Antibody Fv mutations at the N-terminal surface of a DUF1320 protein

The binder covered a largely acidic surface near the N-terminus of a DUF1320 domain-containing protein from an Ignavibacteria bacterium, made up of helical segments and the loop linking two of them. All structures and outcomes described here were predicted computationally, and none was measured in a laboratory.

Target sequence, possibly a single domain of the protein: MYSSREDFDKVINNDDLAALTGEQGDESLFAAIESADSIIDGYLSSVCTVLPLVNVPPVIRQLSIDIGLYNLHTRVQFKDIPEWVSKKYDNAIKMLRSISKGELILPGIIPEERLSKIIIGSDEKRTFK

Starting Fv: VH: EVQLQQSGAELVRPGASVKLSCTASGFTFTNHLIHWVKQRPEQGLEWIGRIFHKYGITEYDPSFQGKATITADTSSNTAYLELSSLTSEDTAVYYCTRRKKDQGDALGYWGQGTSVTVSS VL: DIQMTQSPASLSASVGETVTITCRASGNIGNFLAWYQQKQGKSPQLLVYNAKNLADGVPSRFSGSGSGTQYSLKINSLQPEDFGSYYCQHFYWSPGYTFGGGTKLEVK

Predicted starting complex, target first:
């Protein structure tokens, strides 16, 4: 899993998390994280040969949290999903699309075939740390 | 019917290790959080930790870090609790347990318990 | 981090009496509290979940109440089968879950 119960404790208090998990308990939290990680892996599959990730970059952990939190809110089927949760989800998907297209490159996500290329001539590639 | 069948009583020496088993029937244990609980003679219950094998999760109470190791064997539908460097404080009954559907994290199914006696 | 203080540690009562057992949490646990019964030589059995909800098959003479940091289990008109030990547990992650120290309910 790309995120943990402890990661969620840092972004949402215990009362709200327990209300979202309800009668299903922490099993529903871990299911929401697994679903989030499956979405992430779907986008990463075009740029990564080894999935799931063993060494999880902090940005991927944050995407797992953001998508997982959204999944928890949709589970209870309320029309009252907080706007900050929905915005984090939308931004997470936009970031994953950029990564899948090669427009955003993360040091822990760089495919070996791209790392082995020597950039010579007019080709230009974006890189982040 | 959901059942948790635990291994038999253990008599062990100080400094040794012991591995207790908890076999699930009526459900696939890897799809659920399985908890372990300690009860010393004439004393209360202590939560040790839990495993969710499907997601590779194992979590412990801080006081059991380094003492307890929770593992699983999917082929036998069995969870394990290993206790290391045994002392007289480890003499207890050990329960495996899990939540009941639609009752939050509250522990609705319990094994029969395994008695561990640490004596020289 | 959240500690549970359960009282009384022991209690003597007669069949037909009404008794109350209490748990206090060191912080707000948002109704995420359970009560268990344990008879001599047996595994614990869930009585109450989410502070107030009776588990399946639990007689209506049992009731849970409370909120925030203060919780109670009430047993109306004690029956002979009600004697044993009682434990509260929070399931408000911190990290891990904590049981109260227990209450031994004995026949007077």
């Amino acid at each position: 899993m790309y995120s943990s119960r402890e990661d969620f404790d840092k972004v949402i208090n215990n009362d709200d998390l327990a209300a979202l998990t309800g009668e299903q308990g922490d099993e529903s939290l871990f299911a929401a994280i697994e679903s989030a990680d499956s979405i992430i892996d779907g986008y990463l599959s075009s740029v990564c040969t080894v999935l799931p990730l063993v060494n999880v970059p902090p940005v991927i952990r944050q995407l797992s949290i953001d998508i997982g939190l959204y999944n928890l809110h949709t589970r209870v089927q309320f029309k009252d999903i907080p706007e900050w949760v929905s915005k984090k989800y939308d931004n997470a998907i936009k970031m994953l699309r950029s990564i899948s297209k090669g427009e955003l490159i993360l040091p822990g996500i760089i495919p070996e075939e791209r790392l082995s290329k020597i950039i010579i001539g007019s080709d230009e590639k974006r890189t982040f740390k | 019917e959901v059942q948790l069948q635990q291994s038999g009583a253990e008599l062990v020496r100080p400094g040794a290790s012991v591995k207790l088993s908890c076999t699930a029937s009526g459900f696939t244990f890897t799809n659920h959080l399985i908890h372990w609980v300690k009860q010393r003679p004439e004393q209360g219950l202590e939560w040790i930790g839990r495993i969710f094998h499907k997601y590779g999760i194992t979590e412990y109470d801080p006081s059991f870090q380094g003492k307890a190791t929770i593992t699983a064997d999917t082929s036998s539908n069995t969870a394990y609790l290993e206790l290391s460097s045994l002392t007289s404080e480890d003499t207890a009954v050990y329960y495996c347990t899990r939540r009941k559907k639609d009752q939050g994290d509250a522990l609705g199914y319990w094994g029969q318990g395994t008695s561990v006696t640490v004596s020289s | 981090d959240i500690q549970m203080t359960q009282s009384p540690a022991s209690l003597s009562a007669s069949v037909g009496e009404t008794v109350t057992i209490t748990c206090r949490a060191s912080g707000n646990i948002g109704n995420f509290l359970a009560w268990y019964q344990q008879k001599q030589g047996k595994s614990p059995q869930l009585l109450v979940y989410n502070a107030k909800n009776l588990a399946d098959g639990v007689p209506s003479r049992f009731s849970g109440s409370g909120s925030g940091t203060q919780y109670s289990l009430k047993i109306n008109s004690l029956q002979p089968e009600d004697f044993g030990s009682y434990y509260c547990q929070h399931f408000y992650w911190s990290p891990g879950y904590t049981f109260g120290g227990g209450t031994k309910l004995e026949v007077k």

Binder residues carry the prefix H: (heavy chain) or L: (light chain), and target residues carry none. Numbering is sequential along each chain rather than by an antibody scheme. Each step mutated the template, meaning the best design so far, and was compared with it.

Step 1. Glycine in place of H:Asp102 was combined with threonine in place of H:Gln103, both in CDR-H3. The aspartate had hydrogen-bonded to Gln24 but lay near the like-charged Glu23, and the glutamine had shared a backbone hydrogen bond with Glu23. The modelled interaction got stronger, and the variant became the template. Both new residues only grazed Glu23. Relief of charge repulsion may have outweighed the lost hydrogen bonds, although the two mutations were not tested separately.

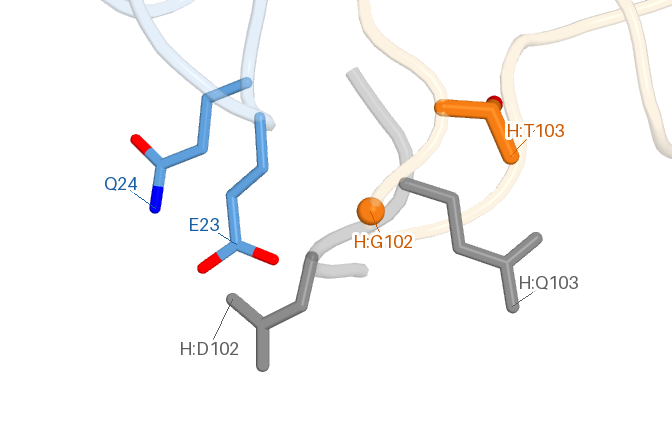
Glycine in place of H:Asp102 and threonine in place of H:Gln103 near Glu23 and Gln24, with old side chains in gray, new ones in orange and target residues in blue. Dashes in these pictures mark polar contacts in a single prediction; only those that persist from model to model count as bonds in the text.

Step 2. Lysine was introduced in place of H:Leu33 (CDR-H1), and phenylalanine in place of H:Tyr55 (CDR-H2). The leucine had packed against Asp26, Glu27 and Phe30, with a backbone hydrogen bond to Glu27, while the tyrosine had covered Met1, Phe30, Ala31 and Glu34. The pair was computed to be highly unfavorable and was discarded. The binder could no longer be placed reliably. Burying a charge beside Phe30 could have been costly, but loss of the tyrosine hydroxyl may also have contributed.

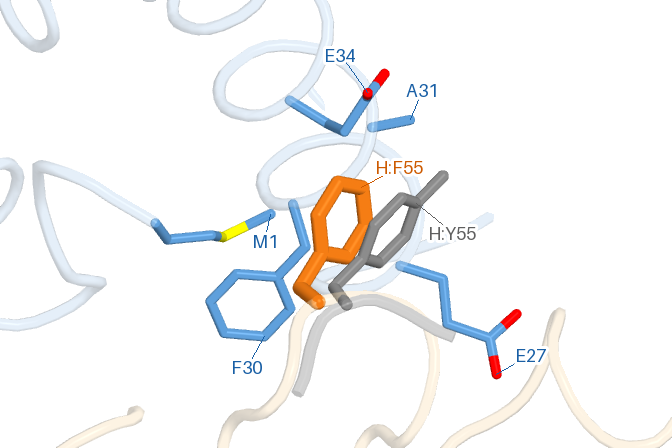
Phenylalanine in place of H:Tyr55, overlaid on the template's pose, with Met1, Glu27, Phe30, Ala31 and Glu34.

Step 3. This step tested asparagine in place of H:Asp105 in CDR-H3. The aspartate had rested on Gly25 and Asp26 and hydrogen-bonded to the Asp26 backbone, despite their shared negative charge. The modelled interaction got much weaker, so the template was kept. No dependable pose emerged. The carboxylate may have been valuable as an acceptor for the backbone NH, a role that a neutral amide fills less well.

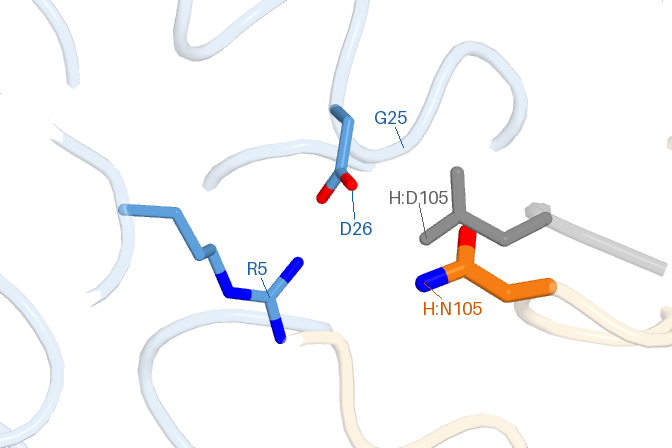
Asparagine in place of H:Asp105, with Arg5, Gly25 and Asp26.

Step 4. In CDR-L1, isoleucine was put in place of L:Phe32, whose ring had lain against Ala18. This mutation was computed to be strongly unfavorable and was dropped. The position of the binder became uncertain. A shorter, branched side chain probably could not reproduce the flat cover that the ring gave this helix.

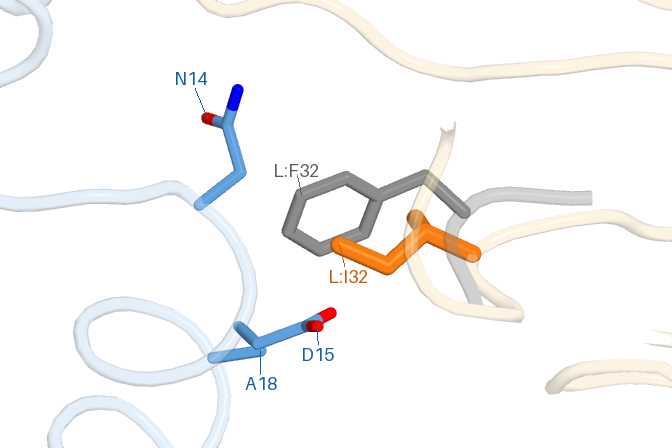
Isoleucine in place of L:Phe32, overlaid on the template's pose, with Asn14, Asp15 and Ala18.

Step 5. Valine in place of H:Ile57 (CDR-H2) was paired with arginine in place of L:Tyr92 (CDR-L3). The isoleucine had contacted Met1 and Phe30, and the tyrosine Asn14. Together the mutations made the modelled interaction stronger, and both were carried forward. Each new residue kept its predecessor's partners. Elsewhere, Glu23 gained a salt bridge with H:Arg99 and a hydrogen bond with the H:Gly102 backbone. Added positive charge plausibly suited the acidic surface, but the gain could not be assigned to either mutation.

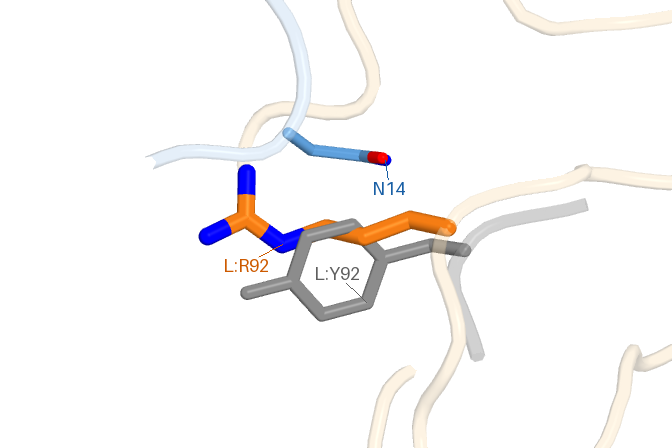
Arginine in place of L:Tyr92, with Asn14.

Step 6. Histidine was tried in place of H:Arg99 in CDR-H3. The arginine had packed against Gln24 and Glu27 and engaged Glu23 through a salt bridge and a hydrogen bond to its backbone. The modelled interaction got weaker, and arginine stayed. Histidine preserved the packing and hydrogen-bonded to Glu27, but the Glu23 bonds disappeared, including that of H:Gly102. A shorter, mostly neutral side chain was probably a poorer match for these glutamates.

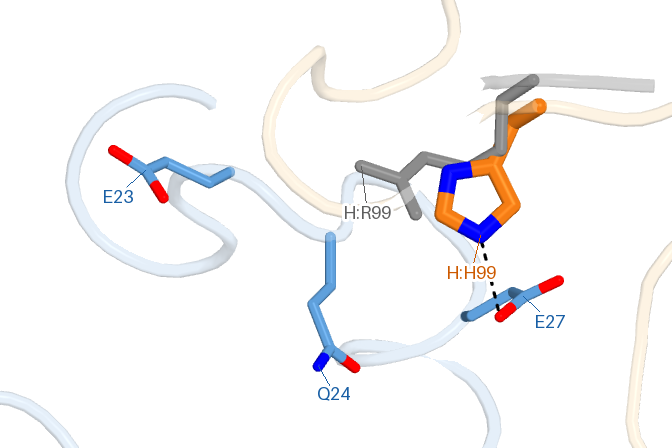
Histidine in place of H:Arg99, with Glu23, Gln24 and Glu27.

Step 7. Glycine went in place of H:Lys100, a CDR-H3 residue without a persistent target contact. The mutation was computed to be favorable and entered the template. Glycine made no lasting contact either, and H:Arg99 and H:Gly102 lost their bonds to Glu23. The contacts therefore did not explain the gain, which may have reflected greater conformational freedom in the loop.

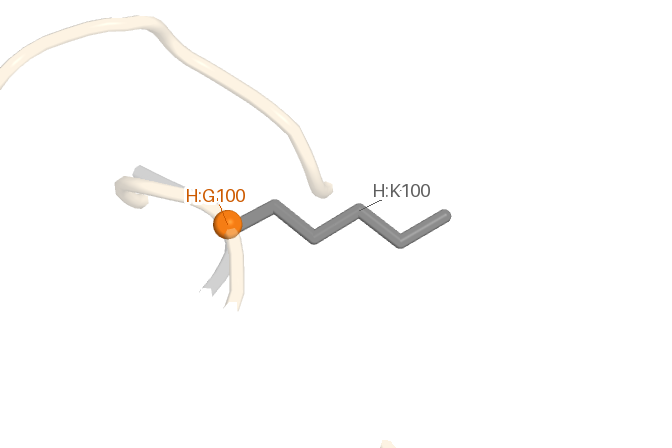
Glycine in place of H:Lys100, with no target residue near enough to be drawn.

Step 8. Serine was substituted in place of H:Arg50 in CDR-H2, which had formed a salt bridge with Asp26 and leaned on Phe30. The modelled interaction became far weaker, and the template stood. Serine had no steady partner, and L:Trp93 lost its contact with Glu6. New hydrogen bonds from H:Arg99 to the Glu23 backbone and from the L:Arg92 backbone to Arg5 did not compensate. The site appeared to need both the reach and the charge of arginine.

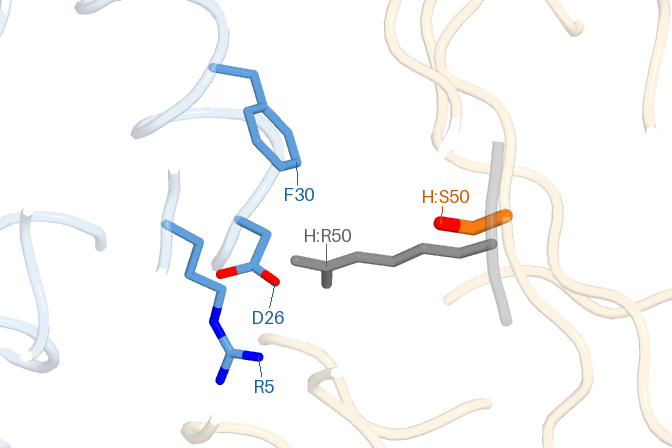
Serine in place of H:Arg50, with Arg5, Asp26 and Phe30.

Step 9. CDR-H3 received asparagine in place of H:Arg99 and arginine in place of H:Thr103. In this template H:Arg99 had packed against Gln24 and Glu27 and formed a salt bridge with the latter, while the threonine had merely brushed Glu23. The combination was computed to be very unfavorable and was not retained. Asparagine scarcely reached Gln24 or Glu27. The new arginine made only a backbone hydrogen bond with Glu23, and L:Arg92 gained a hydrogen bond to Asn14. Loss of the long cation at H:99 was a likely cause, consistent with step 6, though the second mutation may have played a part.

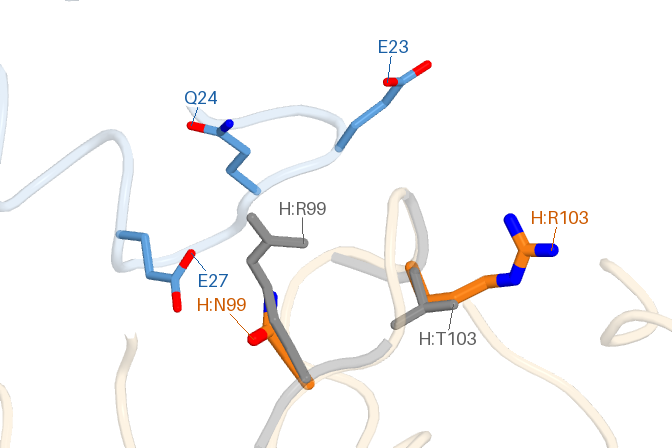
Asparagine in place of H:Arg99 and arginine in place of H:Thr103, with Glu23, Gln24 and Glu27.

Step 10. Tyrosine was put in place of L:Trp93 in CDR-L3, where the indole had rested against Arg5 and Glu6. The modelled interaction got stronger, making this variant the template. Tyrosine packed against Asp9 instead. L:Asn28 gained a hydrogen bond to Asn14 and the L:Arg92 backbone one to Arg5, although H:Arg50 now lay near the like-charged Arg5. The smaller ring may have let the light chain settle more closely against the target.

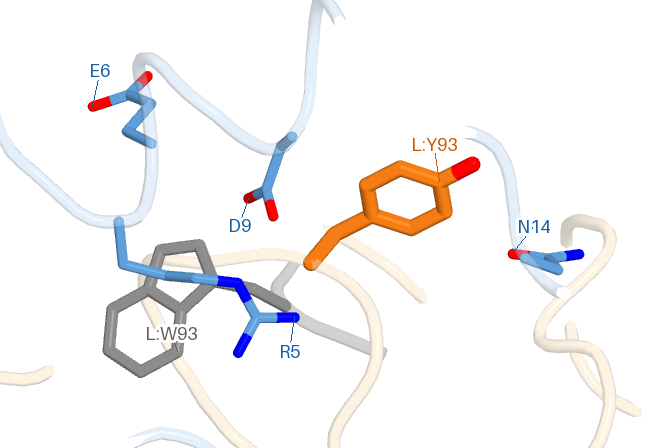
Tyrosine in place of L:Trp93, with Arg5, Glu6, Asp9 and Asn14.

Step 11. Glutamate in place of H:Asp105 was accompanied by threonine in place of L:Gly30 (CDR-L1). The aspartate had held its contacts with Gly25 and Asp26, and the glycine had only skimmed Asn14. The result was a much weaker modelled interaction, and neither mutation was kept. Glutamate preserved the aspartate's contacts but also brought its charge near Glu27, while threonine lightly touched Asn14 and Asp15. H:Arg99 gained hydrogen bonds to the Glu23 and Gln24 backbones, and L:Arg92 packed against Asn14. However, L:Asn28 lost its bond to Asn14, L:Arg92 its bond to the Ile12 backbone, and L:Phe32 its contact with Leu17. Added repulsion, a displaced light chain or both could have been responsible.

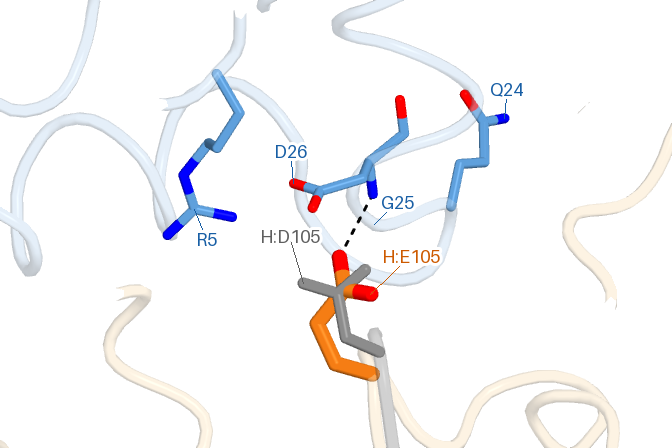
Glutamate in place of H:Asp105, with Arg5, Gln24, Gly25 and Asp26.

Step 12. Leucine was tested in place of H:Glu59, a CDR-H2 residue in marginal contact with Arg5 and Phe30. The mutation was computed to be highly unfavorable and was set aside. The prediction did not settle on a pose. Such slight contacts did not account for the size of the effect, though the glutamate may have helped balance the charges of Arg5 and H:Arg50.

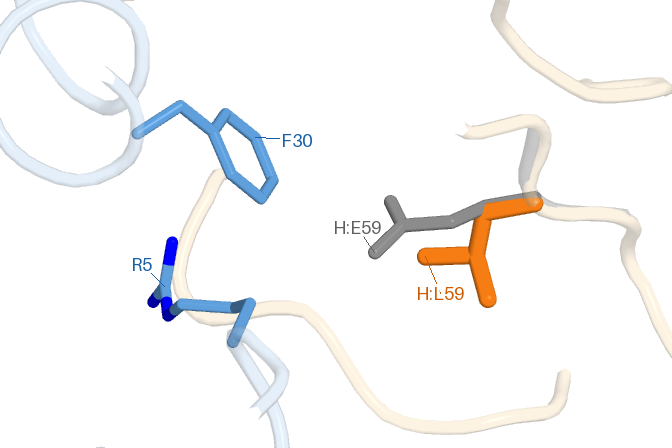
Leucine in place of H:Glu59, overlaid on the template's pose, with Arg5 and Phe30.

Step 13. CDR-L1 received leucine in place of L:Ile29, which had made only glancing contact with Asn14. The modelled interaction got weaker, leaving the template unchanged. The backbones of L:Leu29 and L:Asn28 now hydrogen-bonded to Asn14, replacing the earlier bond from the L:Asn28 side chain. L:Arg92 packed against Asn14 but lost Leu17 and its bond to the Ile12 backbone. The different branching probably shifted the loop and disturbed its neighbors.

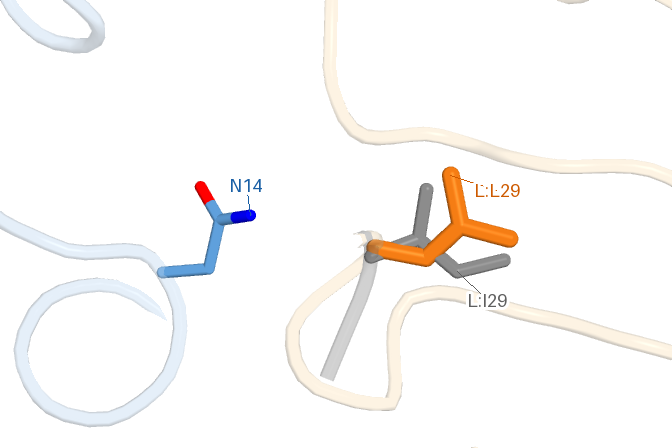
Leucine in place of L:Ile29, with Asn14.

Step 14. Tyrosine in place of L:Asn28 (CDR-L1) was combined with histidine in place of L:Ser94 (CDR-L3). The asparagine had hydrogen-bonded to Asn14. The serine had bonded to the Glu6 backbone and, through both side chain and backbone, to Asp9. This pair was computed to be strongly unfavorable and was rejected. Tyrosine hydrogen-bonded to Asp15, but histidine found no stable partner, and L:Arg92 again lost Ile12 and Leu17. H:Arg50 no longer lay close to Arg5. The bulkier residues may have pushed the light chain off its hydrogen-bond network, but their separate effects were unknown.

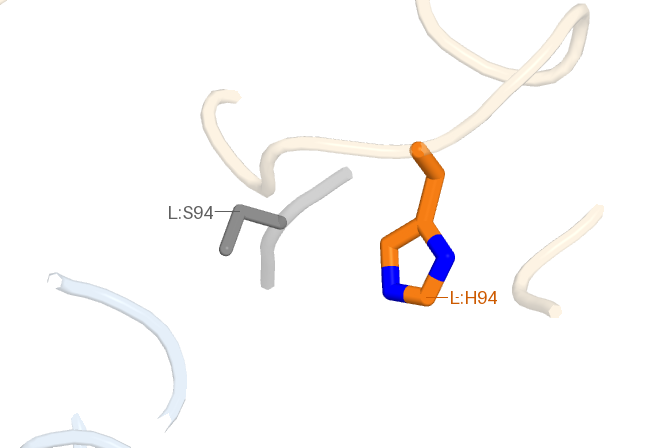
Histidine in place of L:Ser94, with the template overlaid on the variant's pose and no target residue near enough to be drawn.

Step 15. Aspartate was introduced in place of H:Phe52 (CDR-H2), together with leucine in place of H:Asp105. The phenylalanine had packed against Glu27 and Phe30, and H:Asp105 had lain on Gly25 and Asp26, bonded to the latter's backbone. The modelled interaction got far weaker, and both original residues remained. No trustworthy arrangement of the complex was obtained. Either mutation could have been costly, since one exchanged an aromatic contact for a negative charge beside Glu27 and the other removed a hydrogen-bond acceptor.

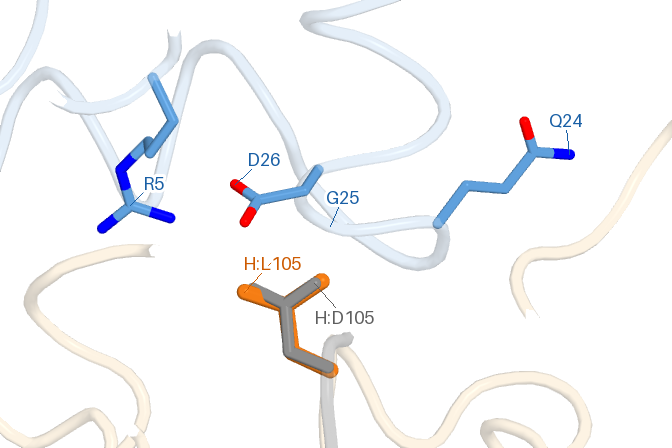
Leucine in place of H:Asp105, overlaid on the template's pose, with Arg5, Gln24, Gly25 and Asp26.

Step 16. Arginine was tried in place of H:His32 in CDR-H1, which had both packed against Glu27 and hydrogen-bonded to it. The mutation was computed to be unfavorable and was not adopted. Arginine formed a salt bridge with Glu27 but lost the packing. Because H:Arg99 already paired with that glutamate in the template, a second cation may have offered less than the compact ring.

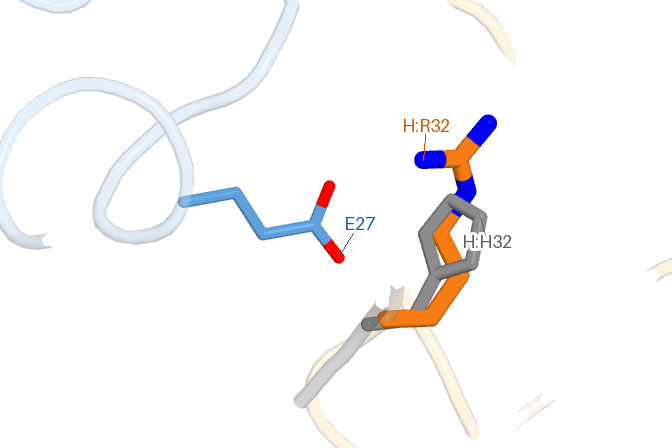
Arginine in place of H:His32, with Glu27.

The best design overall was the template from step 10, carrying H:Val57, H:Gly100, H:Gly102, H:Thr103, L:Arg92 and L:Tyr93. Its modelled interaction was much stronger than that of the starting Fv, and its interface was predicted with confidence.

Final Fv: VH: EVQLQQSGAELVRPGASVKLSCTASGFTFTNHLIHWVKQRPEQGLEWIGRIFHKYGVTEYDPSFQGKATITADTSSNTAYLELSSLTSEDTAVYYCTRRGKGTGDALGYWGQGTSVTVSS VL: DIQMTQSPASLSASVGETVTITCRASGNIGNFLAWYQQKQGKSPQLLVYNAKNLADGVPSRFSGSGSGTQYSLKINSLQPEDFGSYYCQHFRYSPGYTFGGGTKLEVK

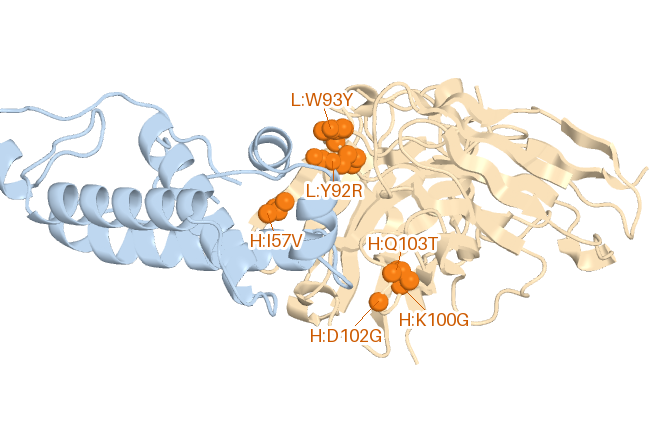
The whole final complex, with the target in pale blue, the binder in pale orange and side chains that differ from the start as orange spheres.

On the heavy chain, the predictions favored long cations at H:Arg50 and H:Arg99, paired with Asp26 and Glu27, and a compact hydrogen-bonding ring at H:His32. They also favored aspartate at H:105 against the Asp26 backbone, despite the neighboring negative charge. Phe30 and its surroundings were covered by the aliphatic and aromatic side chains of H:Leu33, H:Phe52, H:Tyr55 and H:Val57, although none of these was tested alone. Glycines and a small neutral residue suited the middle of CDR-H3, where the H:Gly104 backbone bonded to Glu23.

On the light chain, the predictions favored an aromatic ring at L:Phe32 over Asn14, Leu17 and Ala18, and tyrosine rather than tryptophan at L:93. The best design also used L:Arg92 to form a salt bridge with Asp9 and reach Ile12, Asn14 and Leu17. Small polar side chains at L:Asn28 and L:Ser94 bonded to Asn14 and to Glu6 and Asp9, respectively.

The predictions argued against shortening the heavy-chain arginines, placing charged residues in the cover over Phe30, and enlarging the small light-chain residues, though the last two cautions rested on paired mutations. They also disfavored treating H:Glu59 and L:Ile29 as free positions simply because they made little contact, or assuming that an extra salt bridge would improve on an existing fit.